Biochemist: The target is a HEPN domain-containing protein from Spirosomataceae.

Target sequence: MEDQSENYKEEEIAYRVVRAAETLREAKALIAIEGWNGSANRLYYAAYYMVVALMIREGIKISSHDGAKHMLGLHFVETGRLDVRYSKIYGHLFNARQSGDYGTFIQYTPERILPLLEETEEFIAAIEQLLTN

Starting minibinder: QRDDDDDDEFELFLLLLQSAIRHVREAQRRRRAGDDTTDDDDLEDVRELLQIAIEVWQKAERRRARRHQ

All structures and binding outcomes here are computed, not measured.

The first trial changes the binder's Ser19 to Lys and Lys59 to Val. Ser19 hydrogen-bonds to target Glu26, while Lys59 grazes target Ile33 and Glu34. Would this variant bind less well?

Structural biologist: Yes, it is predicted to bind less well, so the starting design remains the current lead. Lys19 reaches target Glu26 and Thr23 but sits near target Arg42, and the pose shifts. Repulsion between the positive charges may contribute.

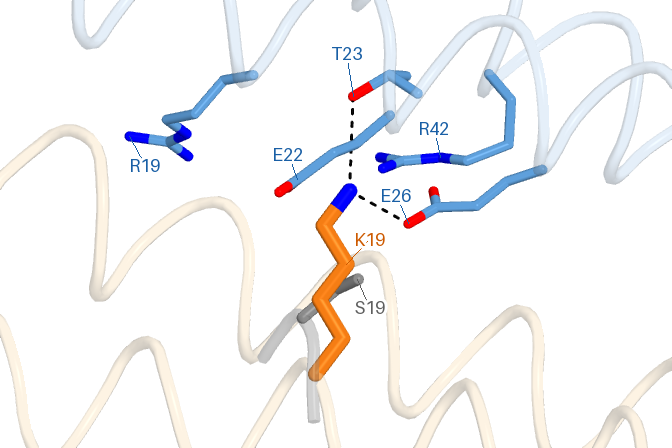
Ser19 to Lys near target Glu26 and Arg42, with the old side chain gray, the new one orange and target residues blue. Each close-up shows one of several predicted models, with close polar atoms joined by dashes; a bond that most other predictions lack is treated as absent in the text.

Biochemist: Next come Asp45 to Glu and Glu48 to Asp, in the binder's second helix. Asp45 contacts target Arg42, Tyr45 and Tyr49; Glu48 contacts target Asn41, Tyr45 and Arg97. Would the binder hold on more firmly?

Structural biologist: Yes, more firmly in the prediction, and this becomes the current lead. Glu45 forms salt bridges with both target Arg19 and Arg42, while Asp48 keeps its hydrogen bonds but loses the bridge to target Arg97. The acids may fit better, though neither is tested alone.

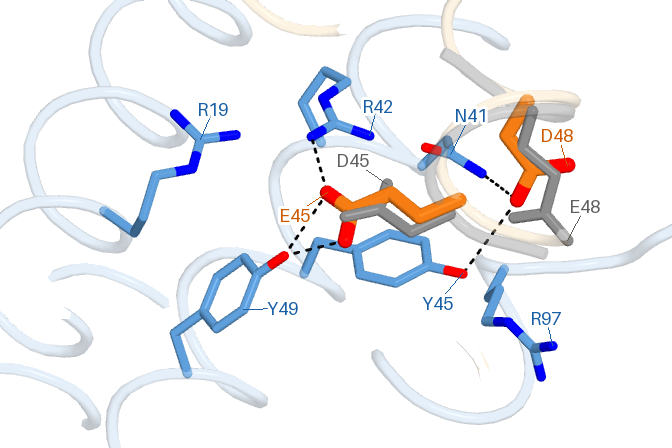
Asp45 to Glu and Glu48 to Asp, with target Arg19, Arg42 and Arg97.

Biochemist: Binder Leu12 rests against target Ala29, Leu30 and Ile33, and Asp41 hydrogen-bonds to target His65. Do Leu12 to Met and Asp41 to Glu weaken or strengthen the grip?

Structural biologist: Neither, the predicted grip is essentially unchanged, so the current lead stays. Met12 covers the same hydrophobic patch, and Glu41 trades target His65 for Tyr48.

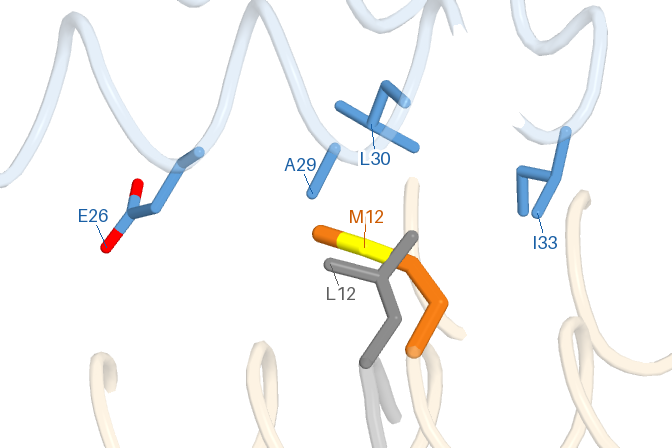
Leu12 to Met beside target Ala29, Leu30 and Ile33.

Biochemist: Now take Ser19 to Arg, Glu26 to Trp, Thr38 to Gln and Glu45 to Tyr. The old residues touch target Glu26, Tyr15, Ser63 (lightly) and the Arg19/Arg42 pair, respectively. Does complementarity improve?

Structural biologist: No, predicted binding worsens greatly, and the variant is dropped. Binder Tyr45 loses both salt bridges and Trp26 leaves target Tyr15. Binder Arg19 gains acidic partners but, like the earlier lysine, lies near target Arg42. Several of these changes could hurt.

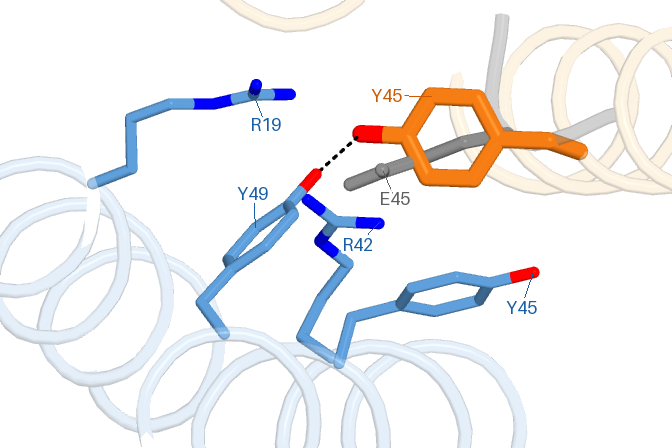
Glu45 to Tyr among target Arg19, Arg42, Tyr45 and Tyr49.

Biochemist: What about Asp8 to Lys, Leu12 to Thr and Asp42 to Phe? Asp8 brushes target Ile33, Leu12 covers the hydrophobic patch, and Asp42 has no stable partner. Would binding be weaker?

Structural biologist: No, it is predicted to be stronger, and all three carry forward. Thr12 keeps the patch, and binder Leu16 moves from target Glu26 to Leu30, a more natural hydrophobic partner. Lys8 and Phe42 add no firm contact, so the gain is largely unexplained.

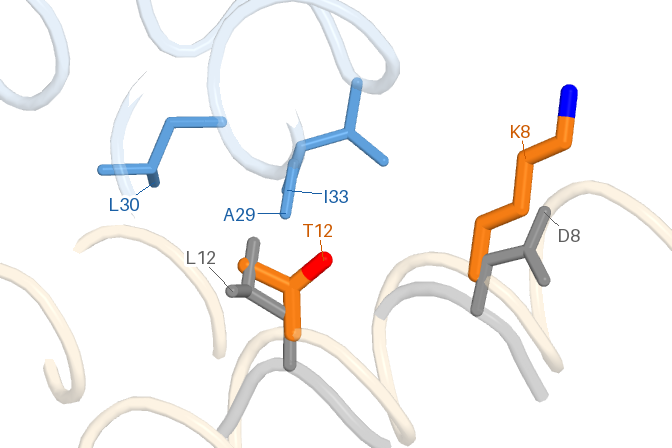
Leu12 to Thr and Asp8 to Lys near target Ala29, Leu30 and Ile33.

Biochemist: Binder Arg30 pairs with target Glu12 close to target Arg16, and Thr38 has no regular contact. With Arg30 to Lys and Thr38 to Glu, would the hold be firmer?

Structural biologist: No, the modelled hold is about the same, and neither is kept. Lys30 loses the salt bridge and Glu38 finds no partner, suggesting that this bridge is dispensable.

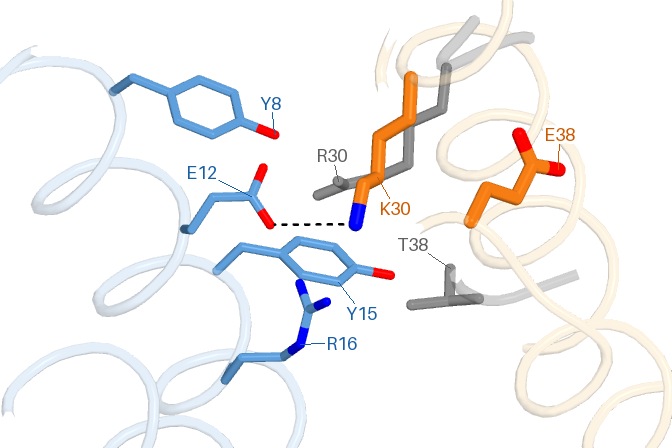
Arg30 to Lys and Thr38 to Glu, with target Glu12 and Arg16.

Biochemist: The next trial combines Arg22 to Pro, His23 to Val, Arg30 to Lys and Gln51 to Gly. Arg22 and Arg30 pair with target Glu22 and Glu12, His23 hydrogen-bonds to target Arg19 and Tyr49, and Gln51 skims target Gly100 and Asp101. Weaker or stronger?

Structural biologist: Neither, as predicted, so the current lead stands. Those salt bridges and hydrogen bonds disappear, but binder Glu26 and Arg29 gain bridges to target Arg16 and Glu12, perhaps compensating.

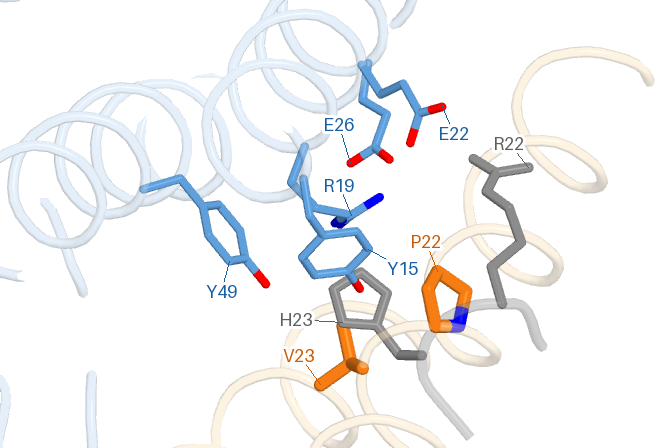
Arg22 to Pro and His23 to Val near target Arg19, Glu22 and Tyr49.

Biochemist: Do Leu15 to Pro, Glu26 to Asp, Arg30 to Lys and Glu44 to Asp improve the fit? The original residues meet target Glu26, Tyr15, Glu12 and Arg97, in that order.

Structural biologist: No, computed binding is far worse, and they are discarded. All four contacts fade or vanish. Asp44 seems too short to bridge to target Arg97, and proline may disturb the first helix.

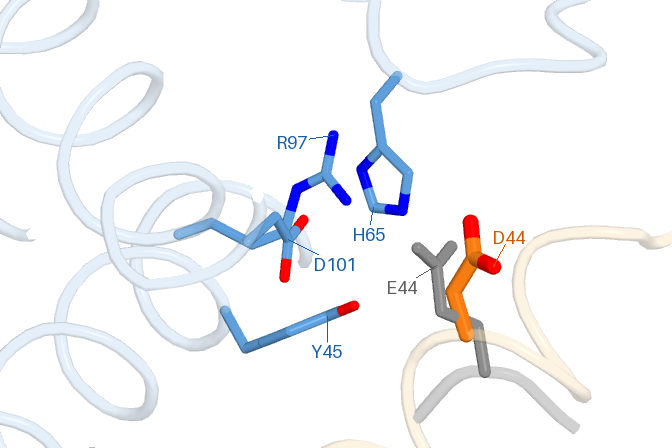
Glu44 to Asp, with target Tyr45 and Arg97.

Biochemist: Binder Glu9 leans on target Ile33, and Ser19 hydrogen-bonds to target Arg19 and Glu26. Would Glu9 to Gln with Ser19 to Ala bind less well?

Structural biologist: No, it is expected to bind about as well, and the current lead stays. Gln9 keeps its contact, while Ala19 gives up the hydrogen bonds. Given the lysine and arginine variants, small size may matter more here than the hydroxyl.

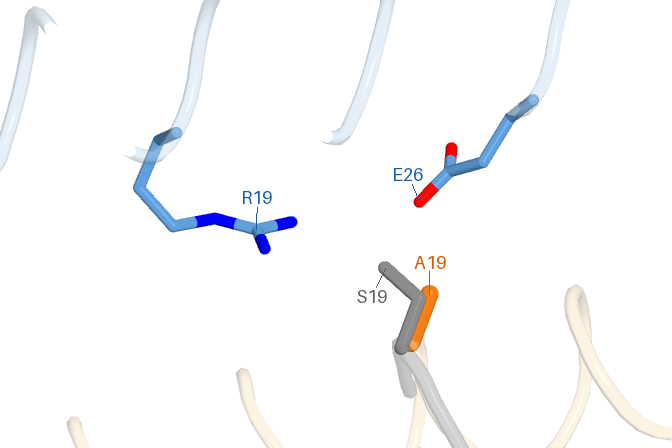
Ser19 to Ala beside target Arg19 and Glu26.

Biochemist: Consider Asp5 to Met, His23 to Val, Thr37 to Asp and Asp39 to Ala. Only His23 has steady partners, target Arg19 and Tyr49. Would the binder hold more firmly?

Structural biologist: Yes, the predicted hold is firmer, making this the current lead. Val23 loses the hydrogen bonds and Asp37 just reaches target Lys61, while binder Asp41 and Ile52 settle against target Tyr48 and Arg42. That packing may help, but no single mutation can be credited.

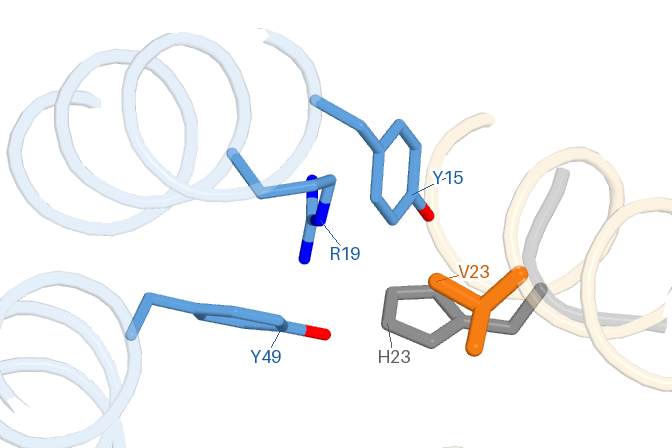
His23 to Val near target Tyr15, Arg19 and Tyr49.

Biochemist: How do Thr12 to Tyr, Arg47 to Ser and Leu49 to Asp affect the grip? Thr12 sits on the hydrophobic patch, Arg47 is unengaged, and Leu49 lies against target Arg42.

Structural biologist: They are predicted to weaken it and are left behind. Tyr12 keeps the patch, but binder Leu15 and Leu16 lose their packing. Asp49 bridges to target Arg42 yet approaches target Glu26, so a charge probably suits this spot poorly.

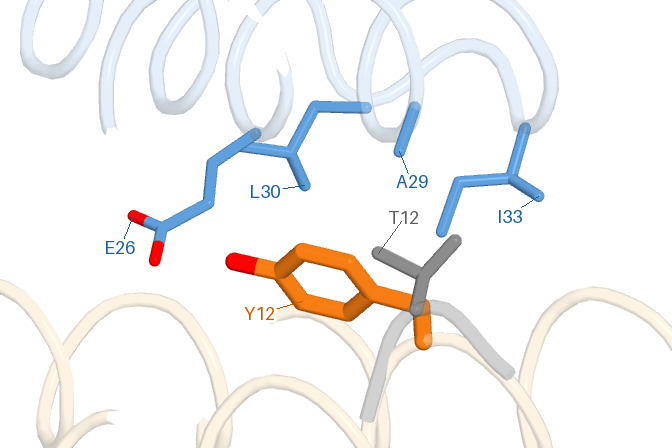
Thr12 to Tyr beside target Ala29, Leu30 and Ile33.

Biochemist: Binder Thr38 now grazes target Arg16, while Asp40 has no lasting contact. Do Thr38 to Glu and Asp40 to Arg improve complementarity?

Structural biologist: No, modelled binding is essentially unchanged, and neither is adopted. Glu38 pairs with target Arg16 but also nears target Glu12, so attraction and repulsion may cancel. Arg40 only brushes target Ser63.

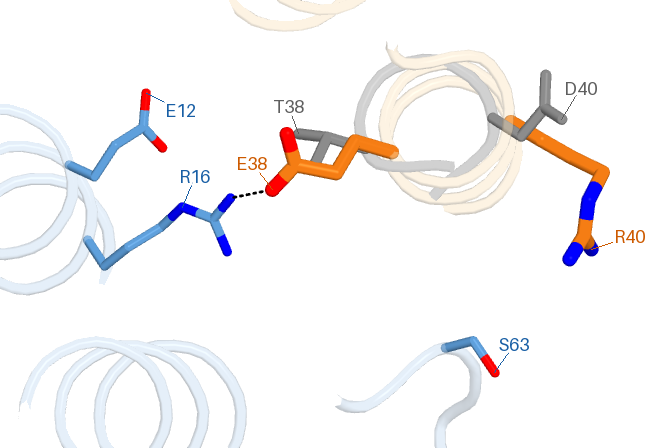
Thr38 to Glu and Asp40 to Arg, with target Glu12, Arg16 and Ser63.

Biochemist: Next are Leu16 to Gln, Glu44 to Asp and Ile52 to Leu. Leu16 touches target Leu30, Glu44 pairs with target Arg97, and Ile52 nestles among target Leu30, Gly38, Asn41 and Arg42. Would binding be weaker?

Structural biologist: Yes, weaker by prediction, so the current lead stays. Gln16 and Leu52 both largely let go of target Leu30, and Asp44 again loses its bridge. Either loss could account for it.

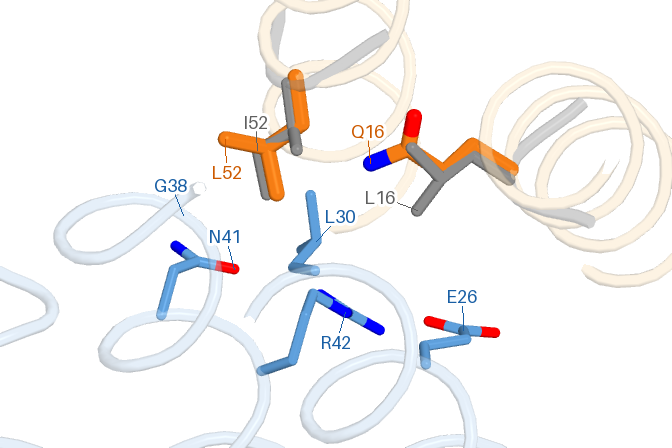
Ile52 to Leu and Leu16 to Gln around target Leu30, Gly38 and Arg42.

Biochemist: Suppose we make Glu26 to Asp, Arg30 to Glu, Glu44 to Lys and Glu45 to Trp. These residues currently engage target Tyr15, Glu12, Arg97 and the Arg19/Arg42 pair, respectively. Would the hold be firmer?

Structural biologist: No, it is predicted to be far weaker, and nothing carries forward. The binder adopts a different pose, with Trp45 against target Leu30 and Gly38 and Lys44 unpartnered. Asp26 and Glu30 find target arginines, but that apparently cannot replace the second helix's lost salt bridges.

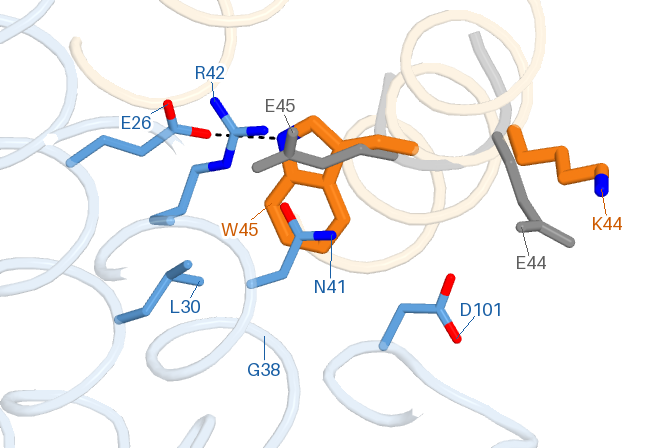
Glu45 to Trp and Glu44 to Lys, with the old binder laid onto the new pose and target Leu30, Gly38 and Arg42 shown.

Biochemist: Do Arg22 to Leu, Glu45 to Thr and Glu55 to Trp weaken or strengthen the grip? Arg22 pairs with target Glu22, Glu45 with both target arginines, and Glu55 skims target Phe105.

Structural biologist: Neither, the computed grip is much the same, and the current lead stays. Leu22 disengages, and Thr45 retains only a hydrogen bond to target Tyr49. Trp55 gains packing against target Ile33 and Gly35, which may compensate. So the bridges from position 45 do not appear indispensable.

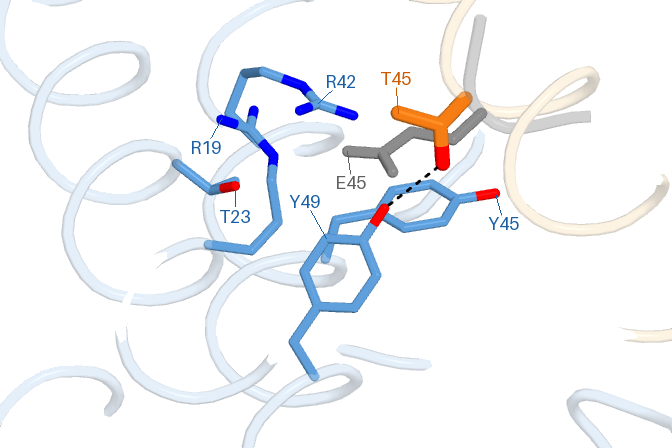
Glu45 to Thr among target Arg19, Arg42 and Tyr49.

Biochemist: Binder Asp41 hydrogen-bonds to target Tyr48, and Glu55 lightly touches target Phe105. Do Asp41 to Lys and Glu55 to Gln improve the fit?

Structural biologist: No, predicted binding hardly moves, and they are not kept. Lys41 makes only glancing contacts and Gln55 has no steady ones, suggesting both positions are tolerant.

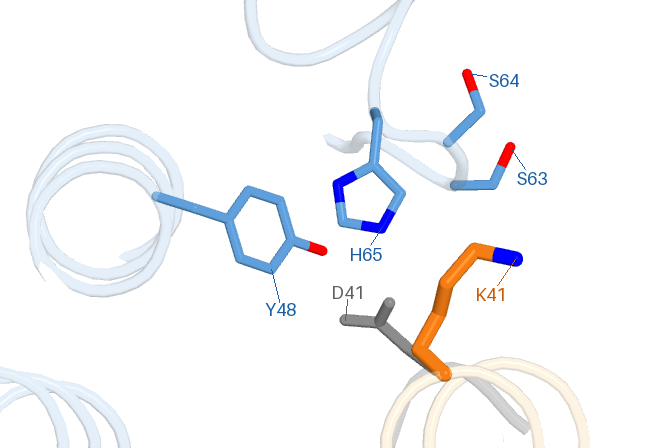
Asp41 to Lys near target Tyr48, Ser63, Ser64 and His65.

Biochemist: Now Leu15 to Val, Glu45 to Asp, Glu55 to Pro and Lys59 to Glu. The old residues meet target Glu26, the arginine pair, Phe105 (faintly) and the Glu34 backbone, respectively. Would this bind less well?

Structural biologist: No, about as well in the prediction, leaving the current lead in place. Positions 55 and 59 disengage, but Val15 keeps its contact and Asp45 reaches both arginines. Either acid seems to serve there.

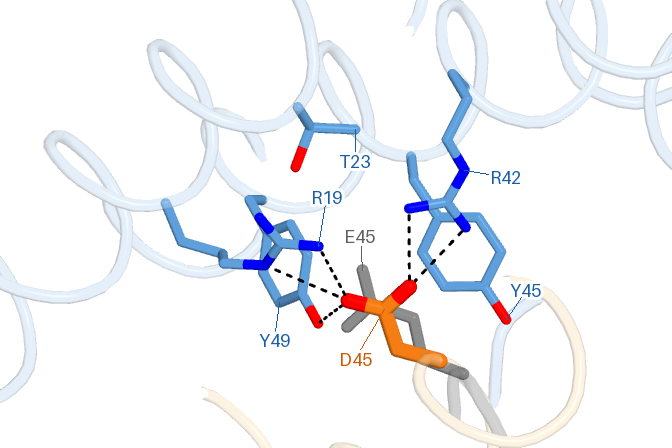
Glu45 to Asp with target Arg19, Arg42, Tyr45 and Tyr49.

Biochemist: Take Glu26 to Gln, Phe42 to Trp, Glu44 to Asp and Leu49 to His. Glu26 touches target Tyr15, Phe42 now lies against target Tyr15 and Arg16, and Glu44 and Leu49 meet target Arg97 and Arg42. Would the hold be firmer?

Structural biologist: No, the modelled hold is looser, and the variant is dropped. Gln26 keeps its contact and Trp42 covers more surface. However, Asp44 loses its bridge, and His49 leaves target Arg42 to hydrogen-bond with target Glu26. Those losses plausibly outweigh the gains.

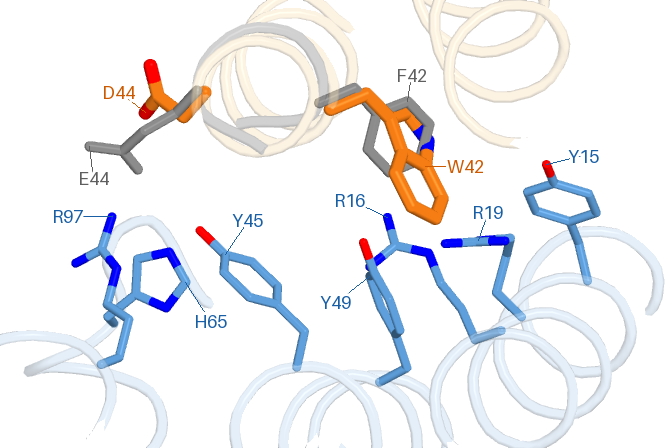
Phe42 to Trp and Glu44 to Asp, with target Tyr15, Arg16 and Arg97.

Biochemist: Binder Val23 brushes target Tyr15 and Arg19, Glu44 pairs with target Arg97, and Ile52 sits between target Leu30 and Arg42. Do Val23 to Tyr, Glu44 to Trp and Ile52 to Gln weaken or strengthen the grip?

Structural biologist: They are predicted to weaken it greatly. Tyr23 rests on target Arg19, which loses its bridge to binder Glu45. Trp44 finds no partner, and Gln52 retains only target Gly38. Losing charge pairing and hydrophobic packing together is the likely cause.

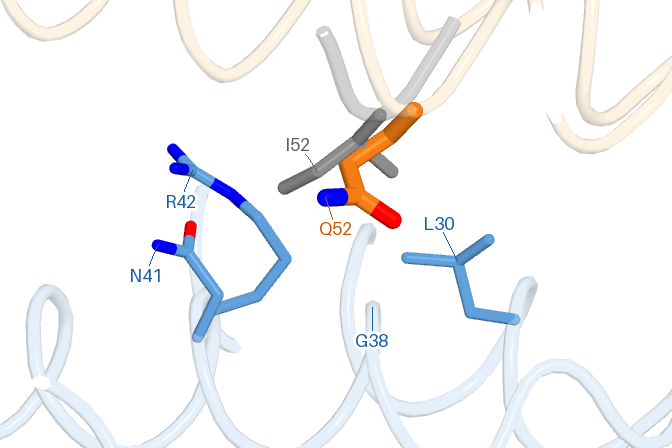
Ile52 to Gln among target Leu30, Gly38, Asn41 and Arg42.

Biochemist: Which design is best overall, and what does this target want?

Structural biologist: The best is the current lead, which combines the mutations of the second, fifth and tenth trials and is predicted to bind far better than the start.

Final sequence: QRDDMDDKEFETFLLLLQSAIRVVREAQRRRRAGDDDTADDFLEEVRDLLQIAIEVWQKAERRRARRHQ

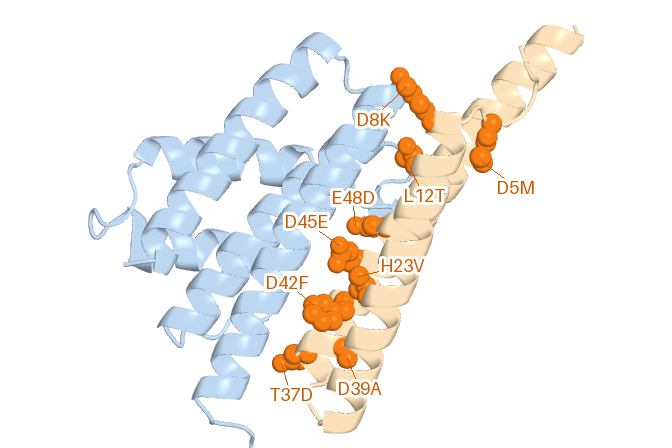
The final complex, with the target pale blue, the binder pale orange and side chains that differ from the start as orange spheres.

Structural biologist: The predictions favor acids on the binder's second helix: Glu44 and Asp48 facing target Arg97, and Glu or Asp at 45 facing target Arg19 and Arg42. Beside them, they favor hydrophobic Leu16, Leu49 and Ile52 against target Leu30 and Arg42, with Thr12 and Val56 covering target Ile33. Binder position 19 is best kept small, and binder Glu26 retained against target Tyr15. Positions 22, 30, 41 and 55 look more forgiving.

The predictions argue against replacing Glu44, even with Asp, and against large aromatics at 45, long positive side chains at 19, and polar residues at 16, 49 or 52. Because the mutations all come in groups, each of these preferences is an inference.